Biochemist: What is the target, and what are we starting from?

Structural biologist: It is a TetR-like C-terminal domain-containing protein from Bacillales. The site is almost entirely helical, with aromatic and aliphatic side chains alongside several acidic ones.

Biochemist: The target sequence is: MLSSKGAPTFRTSFLTFVIEELEADVVTTTGLNEGLSHEIVLRFFGAAIVEIVEAWITGGLTEPAEVVARQMGSLLDRNL

The starting design, a 65-residue minibinder, is: RVERLTERLKRILLGLVRVARRIRENKGVKRSEWRAVVKEEAGEFTDPELVQALEAAVELLAEAA

In silico complex, binder last:
């Protein structure tokens, strides 16, 4: 109870920010994600990014920040 | 492309590392000071959702320290 007043605020606010940043990069009319729901794809990748960053902030993911960012970028680049 | 989001995330995370380092070195971090520290690494950030997220992230880092 005492540990995490900030975590739900972080998740909600960061997810909104990430979805807004991803909007232009998610294409479902052609390419790898053709025919998928734009909103489903956005939430799929947005939630993944938020979880990874939160895990890094809270110490559950111990990789250096540069590694985390680069590997998230590679996952996005390979799948969008 | 996703390249700009990736670079922005890297810079945000590196800024948070600098804040965490100041907390661990017991140098104290004021609200206005930690925002400037993150800005040095991540650049200007005025998006209200990002600002709120970073405030929450700094609070989480302070709790872990």
């Amino acid at each position: 109870m005492l540990s995490s007043k900030g975590a739900p605020t972080f998740r909600t606010s960061f997810l909104t920010f990430v979805i807004e940043e991803l909007e232009a990069d998610v294409v479902t009319t052609t390419g790898l994600n053709e025919g998928l729901s734009h909103e489903i794809v956005l939430r799929f990748f947005g939630a993944a990014i938020v979880e990874i960053v939160e895990a890094w902030i809270t110490g559950g993911l111990t990789e250096p920040a540069e590694v985390v960012a680069r590997q998230m970028g590679s996952l996005l680049d390979r799948n969008l | 492309r996703v390249e700009r989001l990736t670079e922005r995330l890297k810079r945000i995370l590196l800024g948070l590392v600098r804040v965490a380092r100041r907390i661990r070195e017991n140098k104290g971090v004021k609200r206005s000071e930690w925002r400037a520290v993150v800005k040095e690494e991540a650049g200007e950030f005025t998006d209200p959702e990002l600002v709120q997220a970073l405030e929450a992230a700094v609070e989480l880092l302070a709790e872990a320290a």

How do they meet?

Structural biologist: All the structures and binding effects here are predicted, with none measured at the bench. The binder uses helices 1 and 3. On helix 1, L9 meets target F14, while L13, L16 and V17 gather around target W56, and R8 forms a salt bridge with target E21. Helix 3 lies against target F10, F14, F17 and I57.

Biochemist: What does E3S, in binder helix 1, do in the first round?

Structural biologist: It ranks about level with the start, which remains our baseline, the best design so far. Neither glutamate nor serine keeps a steady contact with the target here, so there is probably little to gain or lose.

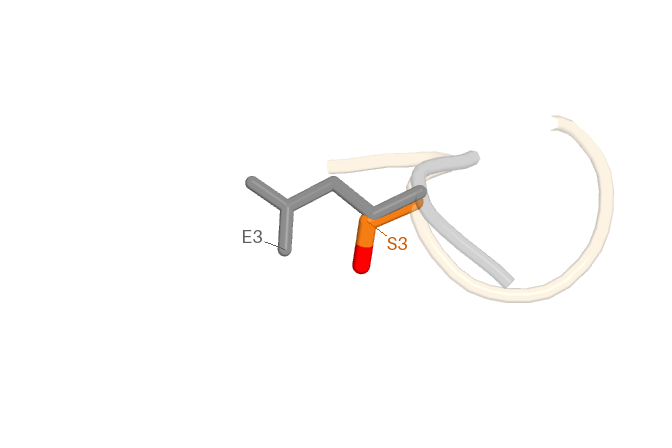
Binder E3S, with the old side chain gray and the new one orange; target residues, blue in close-ups, are too distant to appear. In every panel, a dashed line is a polar contact in that particular model; the discussion ignores those that don't recur across predictions.

Biochemist: And A53S, in helix 3?

Structural biologist: Predicted affinity is far lower. The alanine nestles against target F10, S13 and F14, whereas serine yields no reliable model of the complex. I infer that a hydroxyl is costly to bury beside those rings.

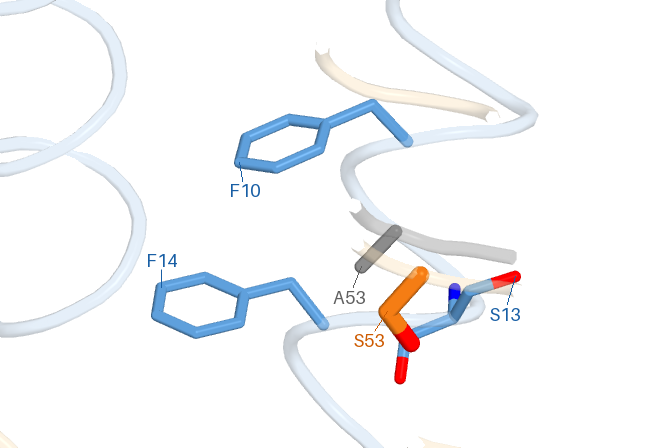
Binder A53S with target F10, S13 and F14.

Biochemist: How does L50A, a turn earlier, fare?

Structural biologist: It ranks far lower. Binder L50 rests on target F17, and a methyl group presumably cannot cover that ring as leucine does. The variant cannot be placed with confidence, so its contacts are unknown.

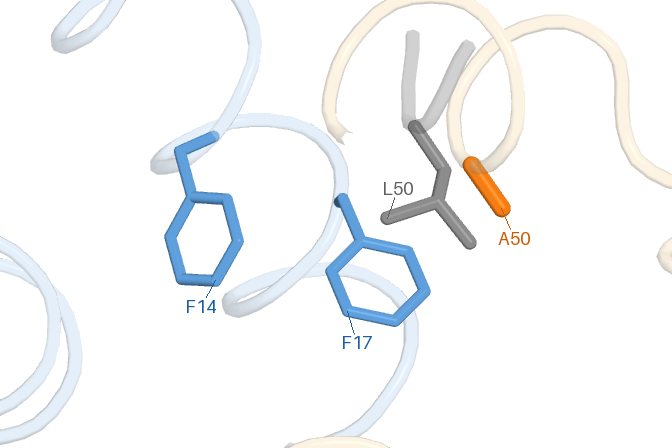
Binder L50A with target F14 and F17.

Biochemist: What about L50P?

Structural biologist: That also comes out far behind in the prediction, again without a dependable complex. Proline removes the leucine that meets target F17, and its constrained backbone may also disturb helix 3.

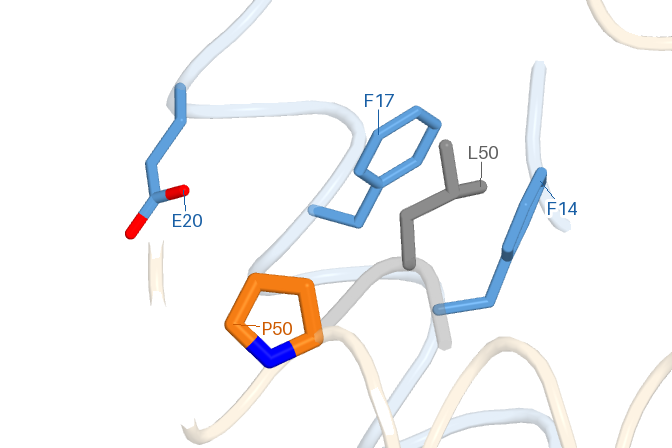
Binder L50P beside target F14, F17 and E20.

Biochemist: Farther along that helix, what happens with L60T?

Structural biologist: It is computed to be strongly unfavorable. Leucine spans target G6, A7 and I57, but threonine retains only I57. Binder Q52 also loses target T9 and S13. The shorter, more polar side chain seems unable to bridge the two target helices.

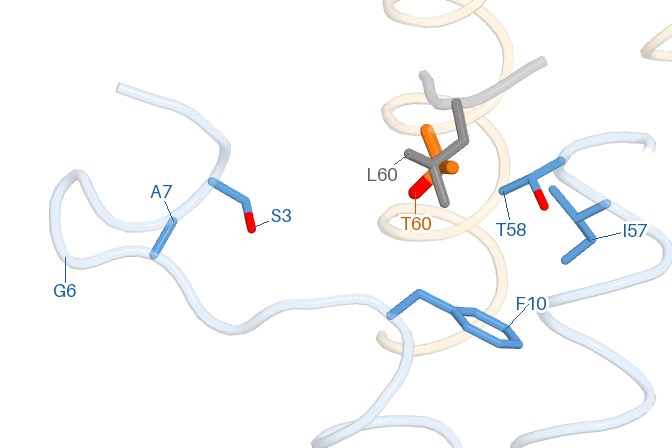
Binder L60T among target G6, A7, F10 and I57.

Biochemist: Suppose L5P in helix 1 is combined with A53V?

Structural biologist: The pair ranks far lower, with no trustworthy bound arrangement. In the baseline, binder L5 touches target E21 and L22, and binder A53 faces target F10, S13 and F14. Proline could distort its helix and valine could crowd the rings, but their effects cannot be separated.

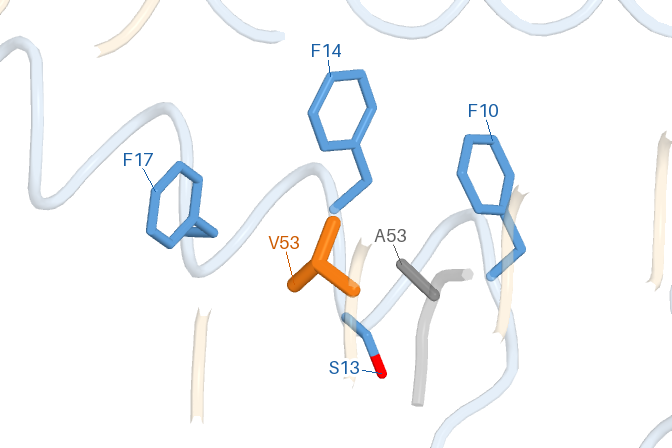
Binder A53V with target F10, S13, F14 and F17.

Biochemist: What comes of V37I in helix 2 with E49D in helix 3?

Structural biologist: Predicted affinity is higher, and both replacements enter the baseline. Binder position 37 has no lasting target contact before or after. Aspartate at 49 keeps the glutamate's contact with target T16 and now lies near target E20, a like charge. These contacts do not explain the gain, and neither replacement can take the credit alone.

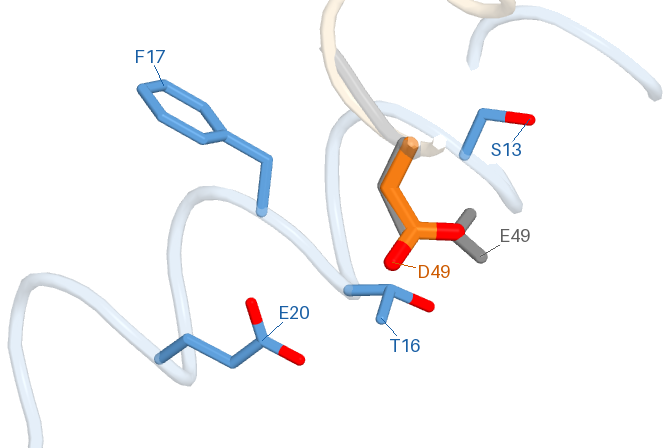
Binder E49D near target S13, T16, F17 and E20.

Biochemist: From that baseline, how do L50Y and E59L do, both in helix 3?

Structural biologist: They come out far behind in the prediction. Tyrosine still meets target F17, and binder position 59 goes from grazing target S3 and G6 to grazing G6 alone. Helix 1 gains contacts, including a hydrogen bond from T6 to target D77, but its R8, L9 and L13 lose target F17, F14 and W56, respectively. Perhaps the bulkier tyrosine shifts the fit, though E59L may contribute.

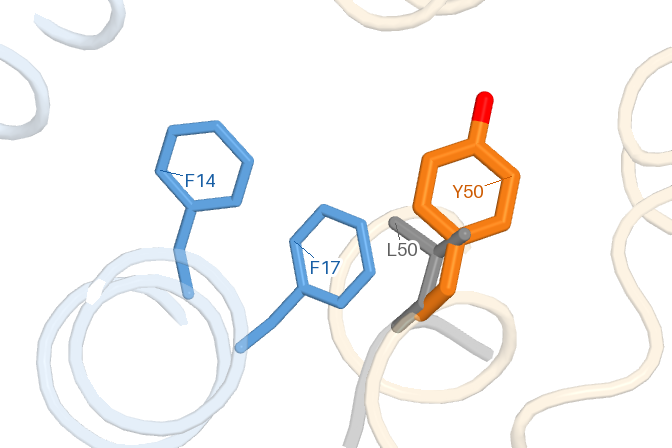
Binder L50Y with target F14 and F17.

Biochemist: What about A20R, in helix 1?

Structural biologist: It ranks far higher and is carried into the baseline. Alanine has no steady target contact, while arginine reaches target W56. Its long chain and flat, positively charged tip suit an aromatic ring, which may explain the gain. Binder V2, L9 and I12 also pick up target L80, I49 and F17, respectively, so the benefit may extend along the interface.

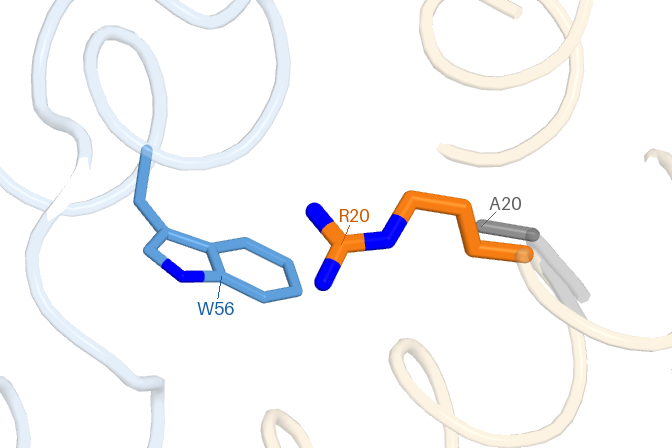
Binder A20R beside target W56.

Biochemist: Back in helix 3, what does L60E do?

Structural biologist: Predicted affinity is much lower. The baseline leucine contacts target G6, A7, F10 and I57; glutamate keeps only I57 of these and adds target T58. Together with the threonine result, this suggests that the spot needs a sizeable nonpolar side chain.

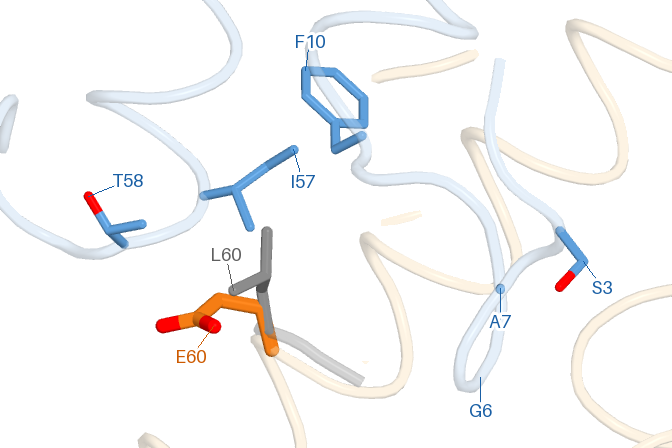
Binder L60E among target G6, A7, F10, I57 and T58.

Biochemist: And V17A, in helix 1?

Structural biologist: The ranking is essentially unchanged, so the baseline keeps valine. Alanine still touches target W56, suggesting that valine's extra methyl groups add little there.

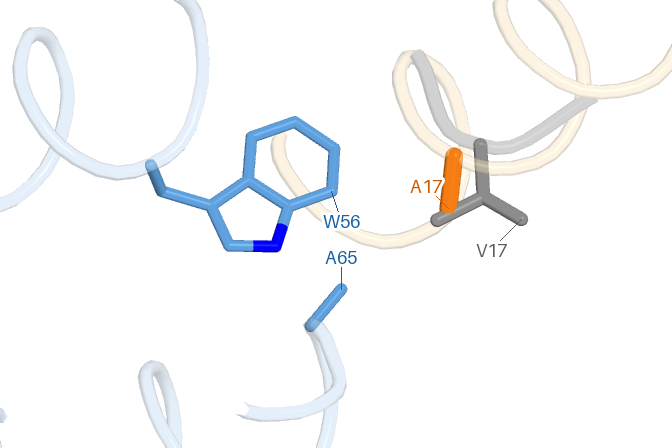
Binder V17A with target W56 and A65.

Biochemist: How does L16I in helix 1 fare alongside A56E in helix 3?

Structural biologist: The combination is computed to be highly unfavorable. Binder position 16 still meets target W56 and I57, and position 56 still meets target T9 and F10. Elsewhere, despite some new contacts, binder R20 loses target W56, and binder D49 and Q52 lose target T16 and T9. Either isoleucine's branching or glutamate's size and charge could be displacing the helices.

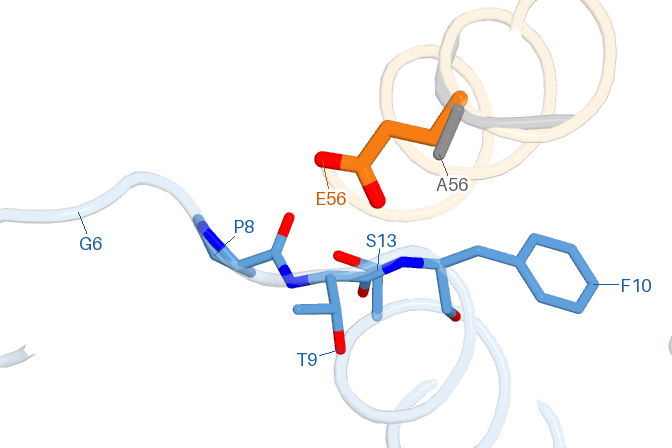
Binder A56E near target G6, T9, F10 and S13.

Biochemist: What does the round with A53L show?

Structural biologist: It ranks far below the baseline. Leucine keeps target F10 and F14 but loses alanine's contact with target S13, and binder D49 leaves target T16. Since leucine is also hydrophobic, size is the likely problem: it may prop the helices apart.

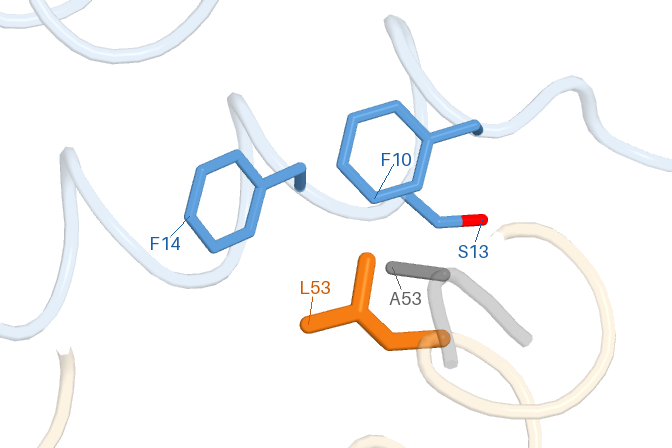
Binder A53L with target F10, S13 and F14.

Biochemist: And V17T together with A56G?

Structural biologist: Predicted affinity is about the same, and neither is kept. Threonine only brushes target W56 and A65, where valine sat against W56. Glycine skims target G6, T9 and F10, where alanine rested on the latter two. New interactions may compensate, including a salt bridge from binder R4 to target E21 and a hydrogen bond from binder E59 to the backbone of target G6.

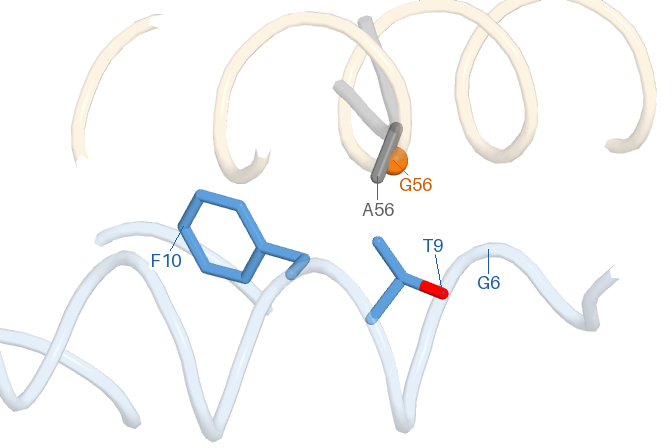
Binder A56G beside target G6, T9 and F10.

Biochemist: What about K10R in helix 1 with Q52M in helix 3?

Structural biologist: They come out roughly even in the prediction, so the baseline stands. Arginine keeps target A69 but gives up lysine's packing and salt bridge with target E66. Methionine lies against target T9 and S13 without glutamine's hydrogen bond to S13. Those polar interactions appear dispensable, at least in this pairing.

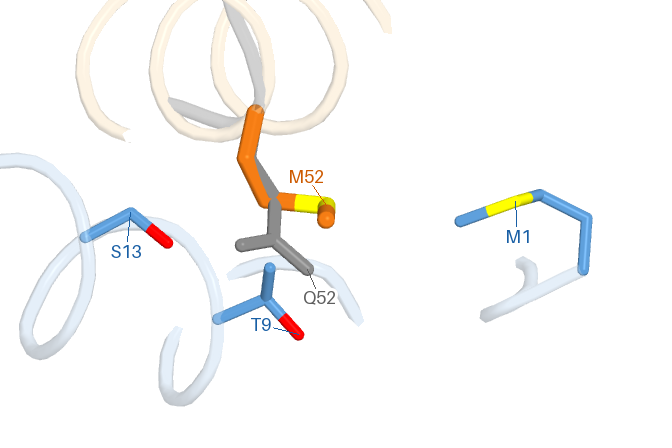
Binder Q52M with target M1, T9 and S13.

Biochemist: How does R8Y, in helix 1, compare?

Structural biologist: It is computed to be about neutral and is not adopted. Tyrosine preserves the contact with target F17 but cannot form arginine's salt bridge to target E21. Covering the ring may matter more here than pairing the charges.

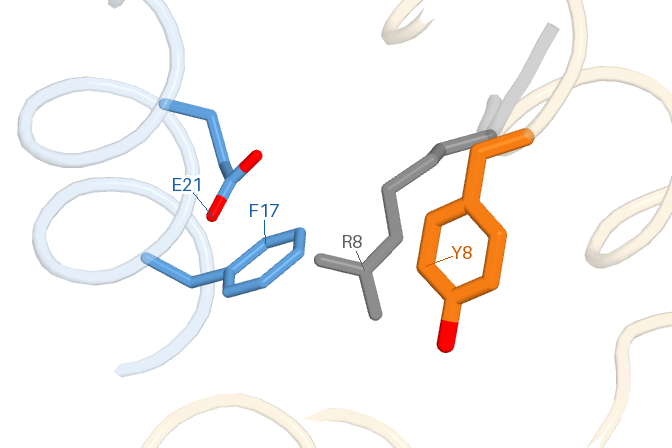
Binder R8Y beside target F17 and E21.

Biochemist: What happens when A53L and A56E come together?

Structural biologist: Predicted affinity is far lower. Binder position 53 trades target F10 for F17, keeping S13 and F14. The glutamate retains target T9 and F10 and adds a hydrogen bond to target S13, while binder D49 loses target T16. A53L ranks far lower by itself, so it could account for the result, and the glutamate's share is uncertain.

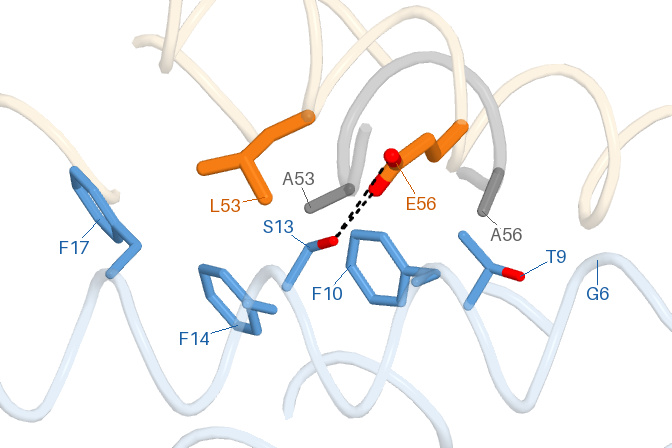
Binder A53L and A56E with target T9, F10, S13, F14 and F17.

Biochemist: And L16I with L60E?

Structural biologist: That pair falls far behind in the prediction, and no credible complex emerges. In the baseline both leucines touch target I57, with binder L16 also on target W56 and binder L60 on target G6, A7 and F10. L60E alone could explain the drop; L16I is never tried on its own.

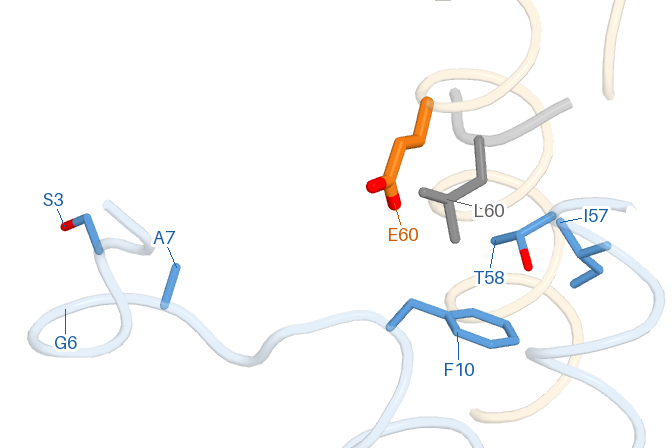
Binder L60E, from the pairing with L16I, near target G6, A7, F10 and I57.

Biochemist: Which design is best overall?

Structural biologist: The one carrying V37I, E49D and A20R. It ranks far higher than the start, and its interface is predicted with confidence. Its sequence is: RVERLTERLKRILLGLVRVRRRIRENKGVKRSEWRAIVKEEAGEFTDPDLVQALEAAVELLAEAA

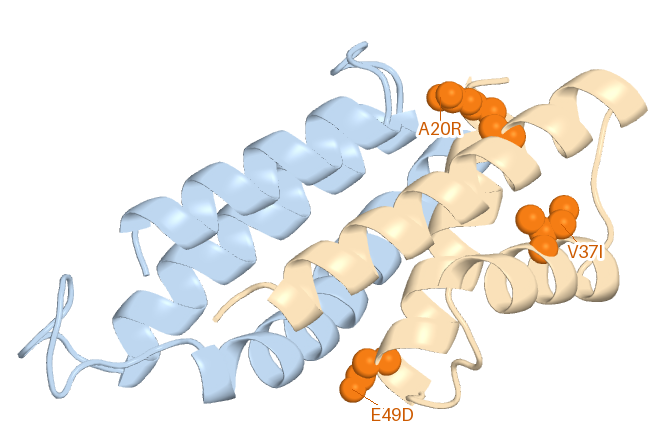
The final complex, with the target pale blue, the binder pale orange and the side chains from A20R, V37I and E49D as orange spheres.

Biochemist: So what does this target want from a binder?

Structural biologist: The predictions favor two helices fitted closely over target F10, F14, F17, W56 and I57. On binder helix 3, that means leucine at 50 for target F17, a small nonpolar alanine at 53 against target F10 and F14, and leucine at 60 reaching from target G6 to I57. On helix 1, they favor arginine at 20 against target W56, beside the hydrophobic face formed by binder L9, I12, L13 and L16. Binder I37 and D49 are favored as a pair, for unclear reasons.

There is more latitude at binder positions 3, 8 and 17 and, judging from paired replacements, at 10 and 52 and for glycine at 56. The predictions argue against a polar or larger residue at 53, threonine or glutamate at 60, and alanine or proline at 50. Tyrosine at 50, proline at 5 and glutamate at 56 also deserve caution, although each appears only alongside another replacement.